Designing a minibinder against a molybdopterin synthase sulfur carrier subunit

The starting design is a helical minibinder of 86 residues, set against a bacterial molybdopterin synthase sulfur carrier subunit.

Target sequence: MPRDLSRLCGKPRASRIQSSHRAEVFQNGDMKITVQLFASLRDAVGARELEIEAPESATPFQIAERLALQFPKLAPHLPSISFAVDGEFVPADVSLQQVKELALLPPVSGG

Starting binder: QSAEERRQRRLVREFERRVRAGLEAGGPGDLREKERIARLYARMNSANRRRYFRLLARLALERGNPFAESLLMAMFEAMKEAWRRQ

Backbone model:
């Protein structure tokens, strides 16, 4: 049984999506977090990933709110964003202490 | 090994089989099939859930794979349903 399903994946989406870059969303953040952006959220921000600094008390929703100030096309999505932290789906209001990765996903379309 | 370990192996095998079929078919995949796959995911233990979240996230972010991307979103819906049962 193959261990690596990634060998079956399609071609990378390339030219319109920027690689990782930084966004300044909090003035005094201690945590360095990689924010991963999927589907329409990726399109709204223009990037697949961002590096940010956030306070340890920040919640996933607070990060999304601050990103929407910097990336206004994200704002209409805010009520419906789903979150995962370090590979695990979480509610929007959990504390992010010592988190490395935060994923933002839009809802399933159609449905 | 334990009954739980056997159950997790069965869940993983069926999940991988259906995900492989979806990746091979191309496109975003059938909604009902993604819902079935997502329910298998929600029954996994935490270690397996993290493993498969990261695999699918890599396919979606690095390859732009539409099946992987839409399946991740269905997986969140299944997790919300699982949280309500607690």
């Amino acid at each position: 049984m193959p261990r690596d399903l990634s060998r079956l994946c399609g071609k990378p989406r390339a030219s319109r999506i920027q690689s990782s870059h930084r966004a300044e969303v909090f003035q005094n953040g201690d945590m360095k977090i990689t924010v991963q952006l999927f589907a329409s959220l990726r399109d709204a921000v223009g990037a697949r990933e961002l590096e940010i600094e956030a306070p340890e008390s920040a919640t996933p929703f607070q990060i999304a709110e601050r990103l929407a100030l910097q990336f206004p096309k994200l704002a209409p999505h805010l009520p419906s964003i789903s979150f995962a932290v370090d590979g695990e789906f979480v509610p929007a209001d959990v504390s992010l202490q010592q988190v490395k990765e935060l994923a933002l996903l839009p809802p399933v379309s159609g449905g | 090994q334990s009954a739980e370990e056997r159950r997790q192996r069965r869940l993983v095998r069926e999940f991988e089989r259906r995900v492989r079929a979806g990746l091979e078919a191309g496109g975003p995949g059938d909604l009902r099939e993604k819902e079935r796959i997502a329910r298998l995911y929600a029954r996994m233990n935490s270690a397996n859930r993290r493993r498969y979240f990261r695999l699918l996230a890599r396919l979606a972010l690095e390859r732009g794979n539409p099946f992987a991307e839409s399946l991740l979103m269905a997986m969140f819906e299944a997790m919300k349903e699982a949280w309500r049962r607690q």

Binder helices 3 and 4 lie across the target's Phe38, its Asp86 to Pro91 loop and its Leu105 to Val108 stretch, while helix 1 meets target Leu5 and Leu8. Every structure here is computed, and every outcome is judged from the modelled interface rather than measured. Each variant is made from the current lead, initially the starting design, and all mutations are in the binder.

1. What do Leu31Ser and Arg58Asn do? Prediction: The variant scores below the starting design. In helix 2, position 31 trades a faint contact with target Val108 for one with Gly111. In helix 3, position 58 stops grazing target Ser6. Such marginal contacts hardly explain the drop.

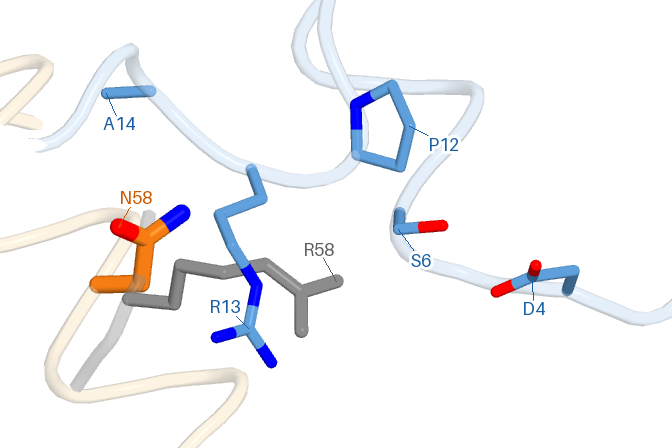
Arg58Asn, with the old side chain gray, the new one orange and target residues, including Ser6 and Pro12, blue. In every panel, a dashed line is a polar contact in that particular model; some don't hold up in repeat predictions, and the text doesn't count them.

2. How do Ser46Phe and Leu61Phe fare in helix 3? Prediction: Binding is expected to be far weaker, and the binder cannot be placed reliably. In the lead, Ser46 hydrogen-bonds to target Glu88, and Leu61 rests against target Gln36 and Phe38. Phenylalanine cannot supply serine's hydroxyl and may crowd either site.

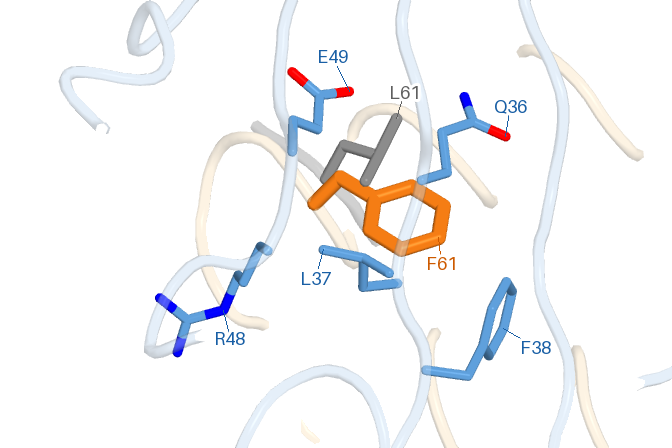
Leu61Phe with target Gln36, Phe38 and Arg48.

3. What about Arg50Lys and Arg63Pro in the same helix? Prediction: The computed affinity is lower. The salt bridge from position 50 moves from target Glu88 to Asp86, position 63 leaves target Cys9 and Pro12, and the binder shifts, taking its Tyr41 and Phe53 off target Phe89. Proline may distort the helix, but either mutation could be responsible.

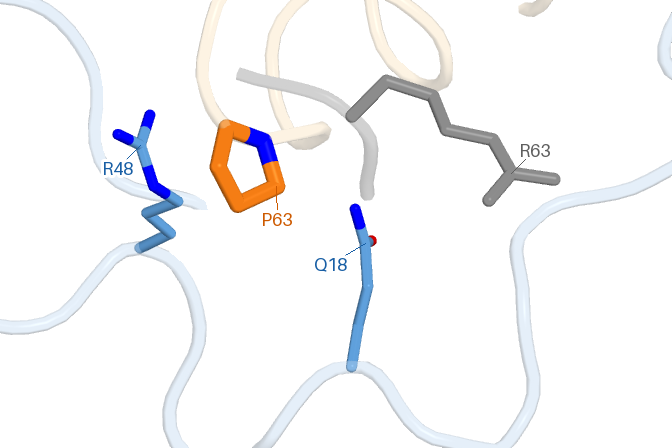
Arg63Pro with target Gln18 and Arg48, the old binder laid onto the new pose.

4. Suppose helix 4 takes Glu69Arg and Ala74Val? Prediction: This scores far below the current lead, with no dependable binding position. Ala74 only brushes target Val108, whereas Glu69 contacts target Phe38, hydrogen-bonds to the Ala39 backbone and pairs with Arg42. Reversing its charge plausibly turns attraction into repulsion.

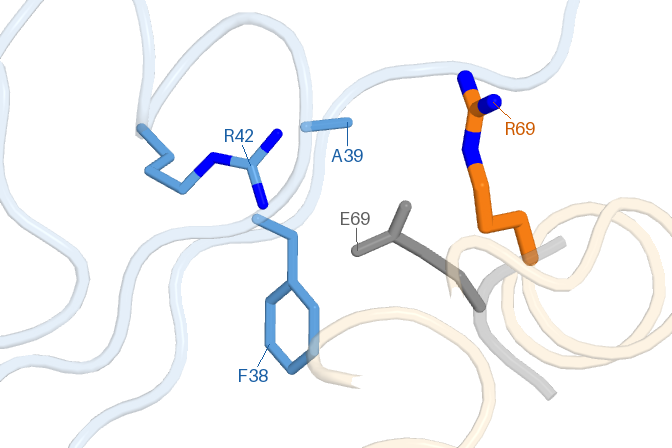
Glu69Arg with target Phe38, Ala39 and Arg42.

5. And if Ala74Val comes with its neighbor Met73Ile? Prediction: The variant is predicted to bind more tightly and becomes the current lead. Ile73 keeps target Pro106 and Val108 but leaves Pro107, while Val74 settles against target Val108. Branched hydrophobic side chains may suit this nonpolar loop, though neither mutation is isolated. Elsewhere, binder Arg54 gains a salt bridge to target Asp86, while binder Ser46 and Arg50 lose their bonds to target Glu88.

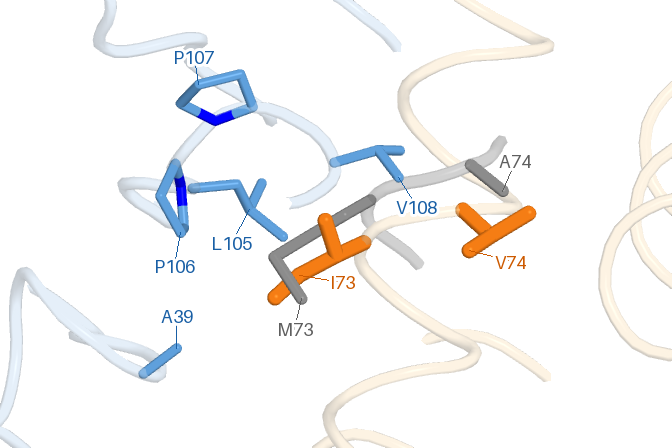
Met73Ile and Ala74Val with target Pro106, Pro107 and Val108.

6. What follows from Glu62Lys and Ile73Ala? Prediction: Modelled binding is weaker. Position 62, in helix 3, exchanges contact with target Gln18 for a light touch on Pro12. Ala73 reaches target Pro107 and Val108 but leaves Pro106, perhaps covering the loop less well than isoleucine.

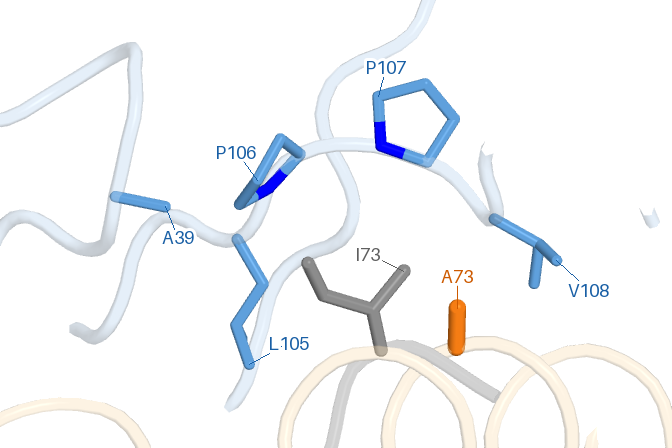
Ile73Ala with target Pro106, Pro107 and Val108.

7. Do Arg43Glu in helix 2 and Arg51Lys in helix 3 change the picture? Prediction: The variant scores level with the current lead, which stays. Neither position holds a lasting contact with the target before or after, which probably explains why even a charge reversal is tolerated.

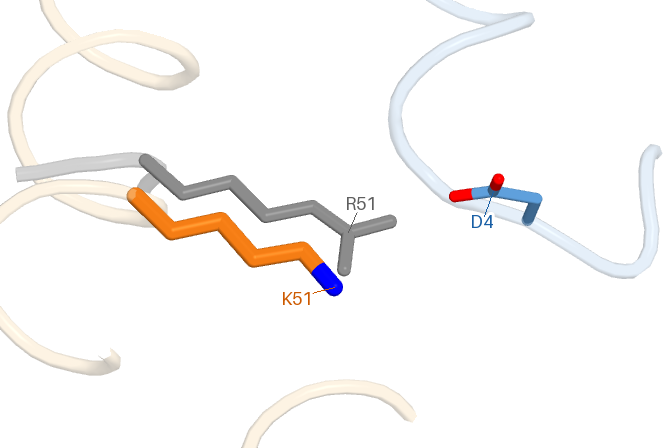
Arg51Lys with target Asp4.

8. Where do Arg20Leu and Arg63Gly take the design? Prediction: Expected affinity is about the same, and neither is kept. In helix 1, Leu20 removes a positive charge near target Arg3 and adds target Asp4 and Leu5 to its contact with Leu8. Gly63 gives up only glancing contacts with target Cys9 and Gly10. The effects may be small, or may cancel.

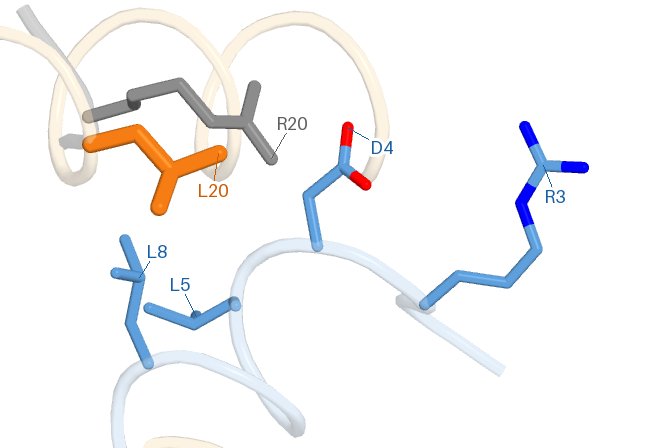
Arg20Leu with target Arg3, Asp4, Leu5 and Leu8.

9. How does helix 1 respond to Arg17Lys and Arg20Lys? Prediction: Computed binding is essentially unchanged, so the lead stands. Position 17 has no stable target partner either way, and position 20 leaves both target Leu8 and the like-charged Arg3. This patch seems to contribute little.

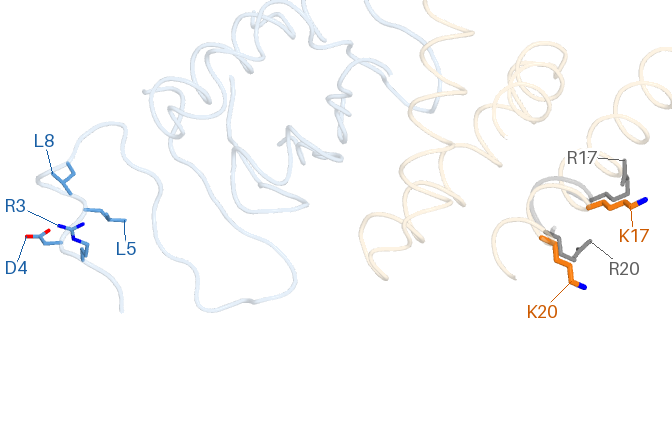
Arg20Lys and Arg17Lys with target Arg3 and Leu8.

10. What happens with Arg50Gln and Phe53Ile in helix 3? Prediction: The predicted affinity is far lower. Position 50 loosens its contact with target Asp86, and position 53 keeps target Gly87 but loses Ala103. Binder Phe76 also leaves target Ser82. Isoleucine may be too short to replace the ring, though Gln50 could share the blame.

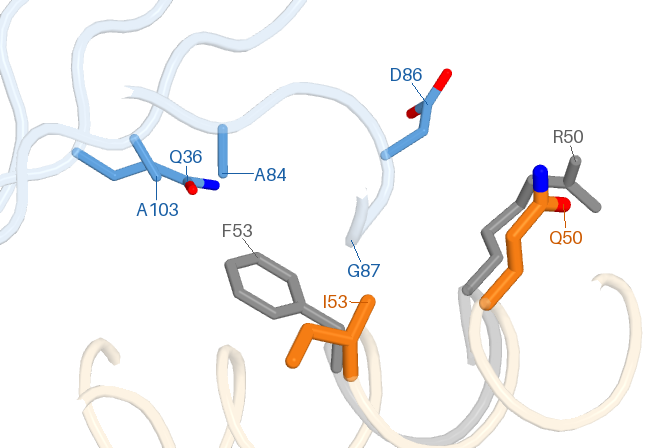
Phe53Ile and Arg50Gln with target Asp86, Gly87 and Ala103.

11. What if the binder carries Leu31Trp and Leu72Phe? Prediction: It scores below the current lead. Position 31 loses its slight touch on target Val108, while Phe72, in helix 4, keeps target Phe38 and adds Leu105. The contacts give no clear reason for the decline, and touching more residues need not mean fitting better.

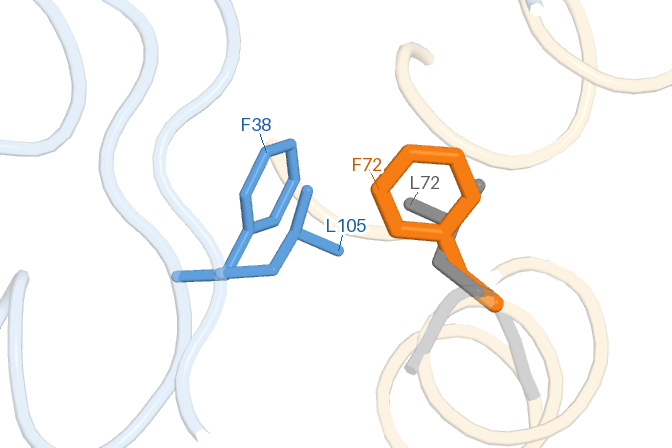
Leu72Phe with target Phe38 and Leu105.

12. How does helix 4 take Leu72Pro and Glu77Lys? Prediction: The variant is predicted to bind far more weakly, and its placement is uncertain. In the lead, Leu72 lies against target Phe38 and Glu77 against target Val108. Proline lacks the backbone hydrogen a helix needs and is the likelier cause, although the charge reversal may contribute.

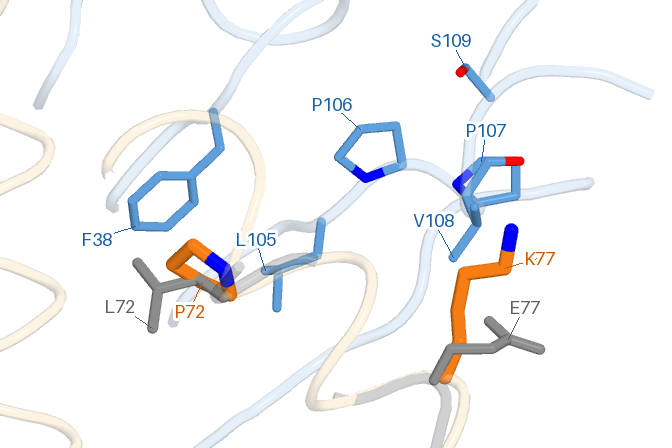
Glu77Lys and Leu72Pro with target Phe38 and Val108, the variant laid onto the earlier design's pose.

13. What comes of Tyr41Thr and Ile73Phe? Prediction: The pair scores far below the current lead. In helix 2, position 41 loses its hydrogen bond to the backbone of target Gly87. Phe73 adds target Phe38, Ala39 and Leu105 to isoleucine's contacts. The lost bond may outweigh these, or the ring may crowd the site.

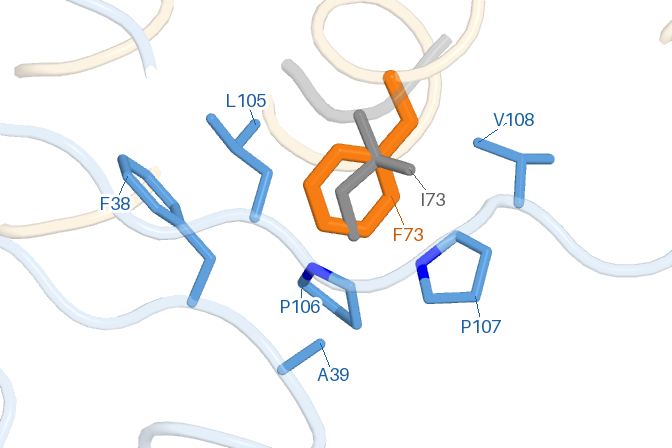
Ile73Phe with target Phe38, Ala39 and Leu105 to Val108.

14. What would you expect from Leu23Lys and Leu61Glu? Prediction: Modelled affinity is much lower. Position 23 loses only a faint contact with target Leu8. Glu61 forms a salt bridge with target Arg48, but leaves Gln36 and Phe38 and sits near the like-charged Glu49 as the binder shifts. The ion pair seems a poor exchange for leucine's hydrophobic contact.

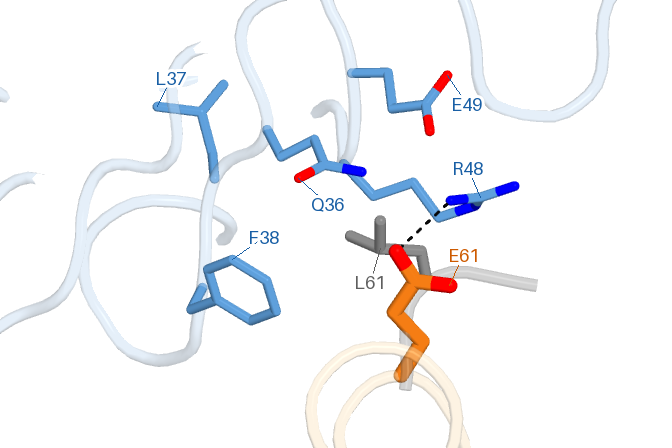
Leu61Glu with target Gln36, Phe38, Arg48 and Glu49.

15. How about Tyr41Leu with Arg63Ala? Prediction: Binding is computed to be far weaker. Position 41 again loses its bond to target Gly87, and position 63 its light contacts with target Cys9 and Gly10. Since variant 8 tolerates losing Arg63, the missing tyrosine is the likelier cause.

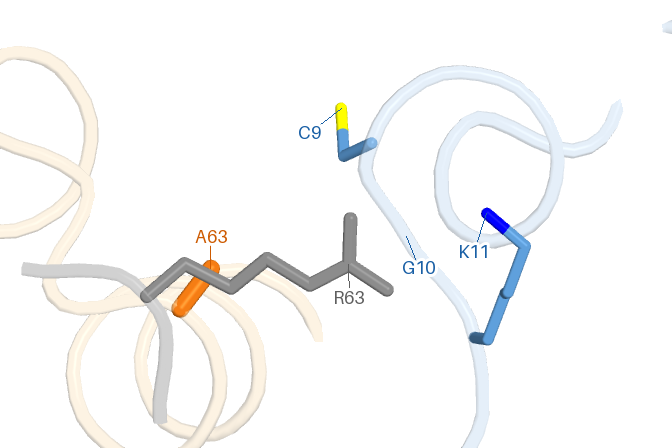
Arg63Ala with target Cys9, Gly10 and Lys11.

16. What do Glu62Asp and Phe76Ala do? Prediction: The variant scores far above the current lead and replaces it. Asp62 leaves target Gln18 and just grazes Arg48. In helix 4, Phe76 spans target Ser82, Phe83, Ala84, Phe89 and Leu105, whereas Ala76 touches only Phe89. Yet binder Tyr41, Ser46 and Arg50 regain contacts with target Phe89, Glu88 and Gly87, respectively. Removing the ring may let the binder sit better on this loop.

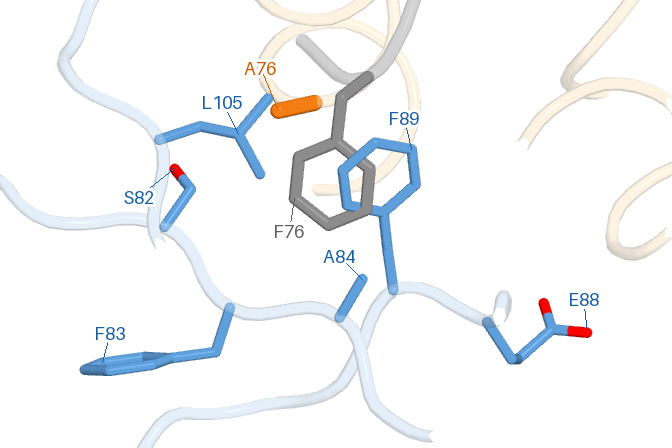
Phe76Ala with target Ser82, Ala84, Phe89 and Leu105.

17. What happens with Asp62Glu and Val74Leu? Prediction: Expected affinity holds about steady, and the lead is retained. Glu62 grazes target Arg48 as aspartate does, and Leu74 firms up a contact with target Val108 that is faint in this lead. Restoring glutamate at no apparent cost suggests that Phe76Ala drives the previous gain, although Val74Leu clouds the comparison.

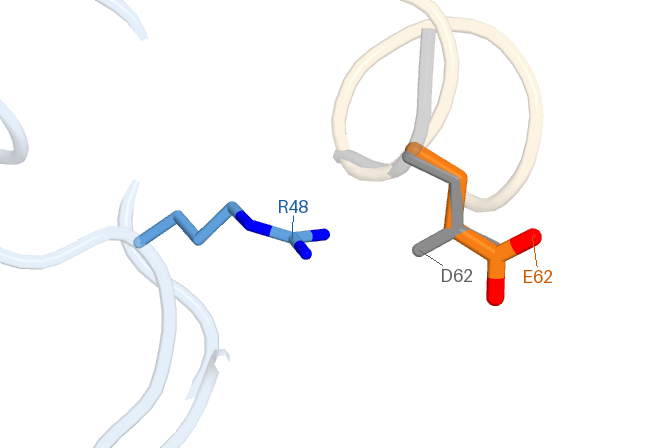
Asp62Glu with target Arg48.

The best design overall is variant 16, carrying Glu62Asp, Met73Ile, Ala74Val and Phe76Ala. It is predicted to bind far more tightly than the starting design, with a confidently modelled interface.

Final binder: QSAEERRQRRLVREFERRVRAGLEAGGPGDLREKERIARLYARMNSANRRRYFRLLARLALDRGNPFAESLLIVMAEAMKEAWRRQ

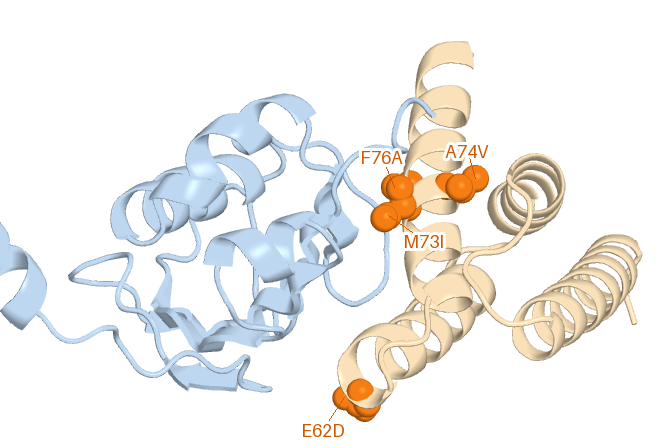
The final complex, with the target pale blue, the binder pale orange and side chains that differ from the start as orange spheres.

So what does this target want? The predictions favor a binder seated on the target's Asp86 to Pro91 loop. Binder Tyr41, Phe53, Met75, Met79 and Trp83 surround target Phe89 with aromatic and hydrophobic side chains, alongside a small alanine at 76. Polar binder residues answer the nearby acids: Ser46 and Arg49 bond to target Glu88, Arg50 lies against it, and Arg54 pairs with target Glu101.

Around target Phe38, the predictions favor leucines at binder positions 61 and 72, with an acid at 69 facing target Arg42. Medium-sized hydrophobic residues at 73 and 74 suit the target's Pro106 to Val108 loop, while binder positions 17, 20, 43 and 51 appear tolerant. Because the mutations come in pairs, the cautions are inferences: avoid proline in the contacting helices, a positive charge at 69, an acid or a ring at 61, added bulk at 72 or 73, and the loss of Tyr41 or Phe53.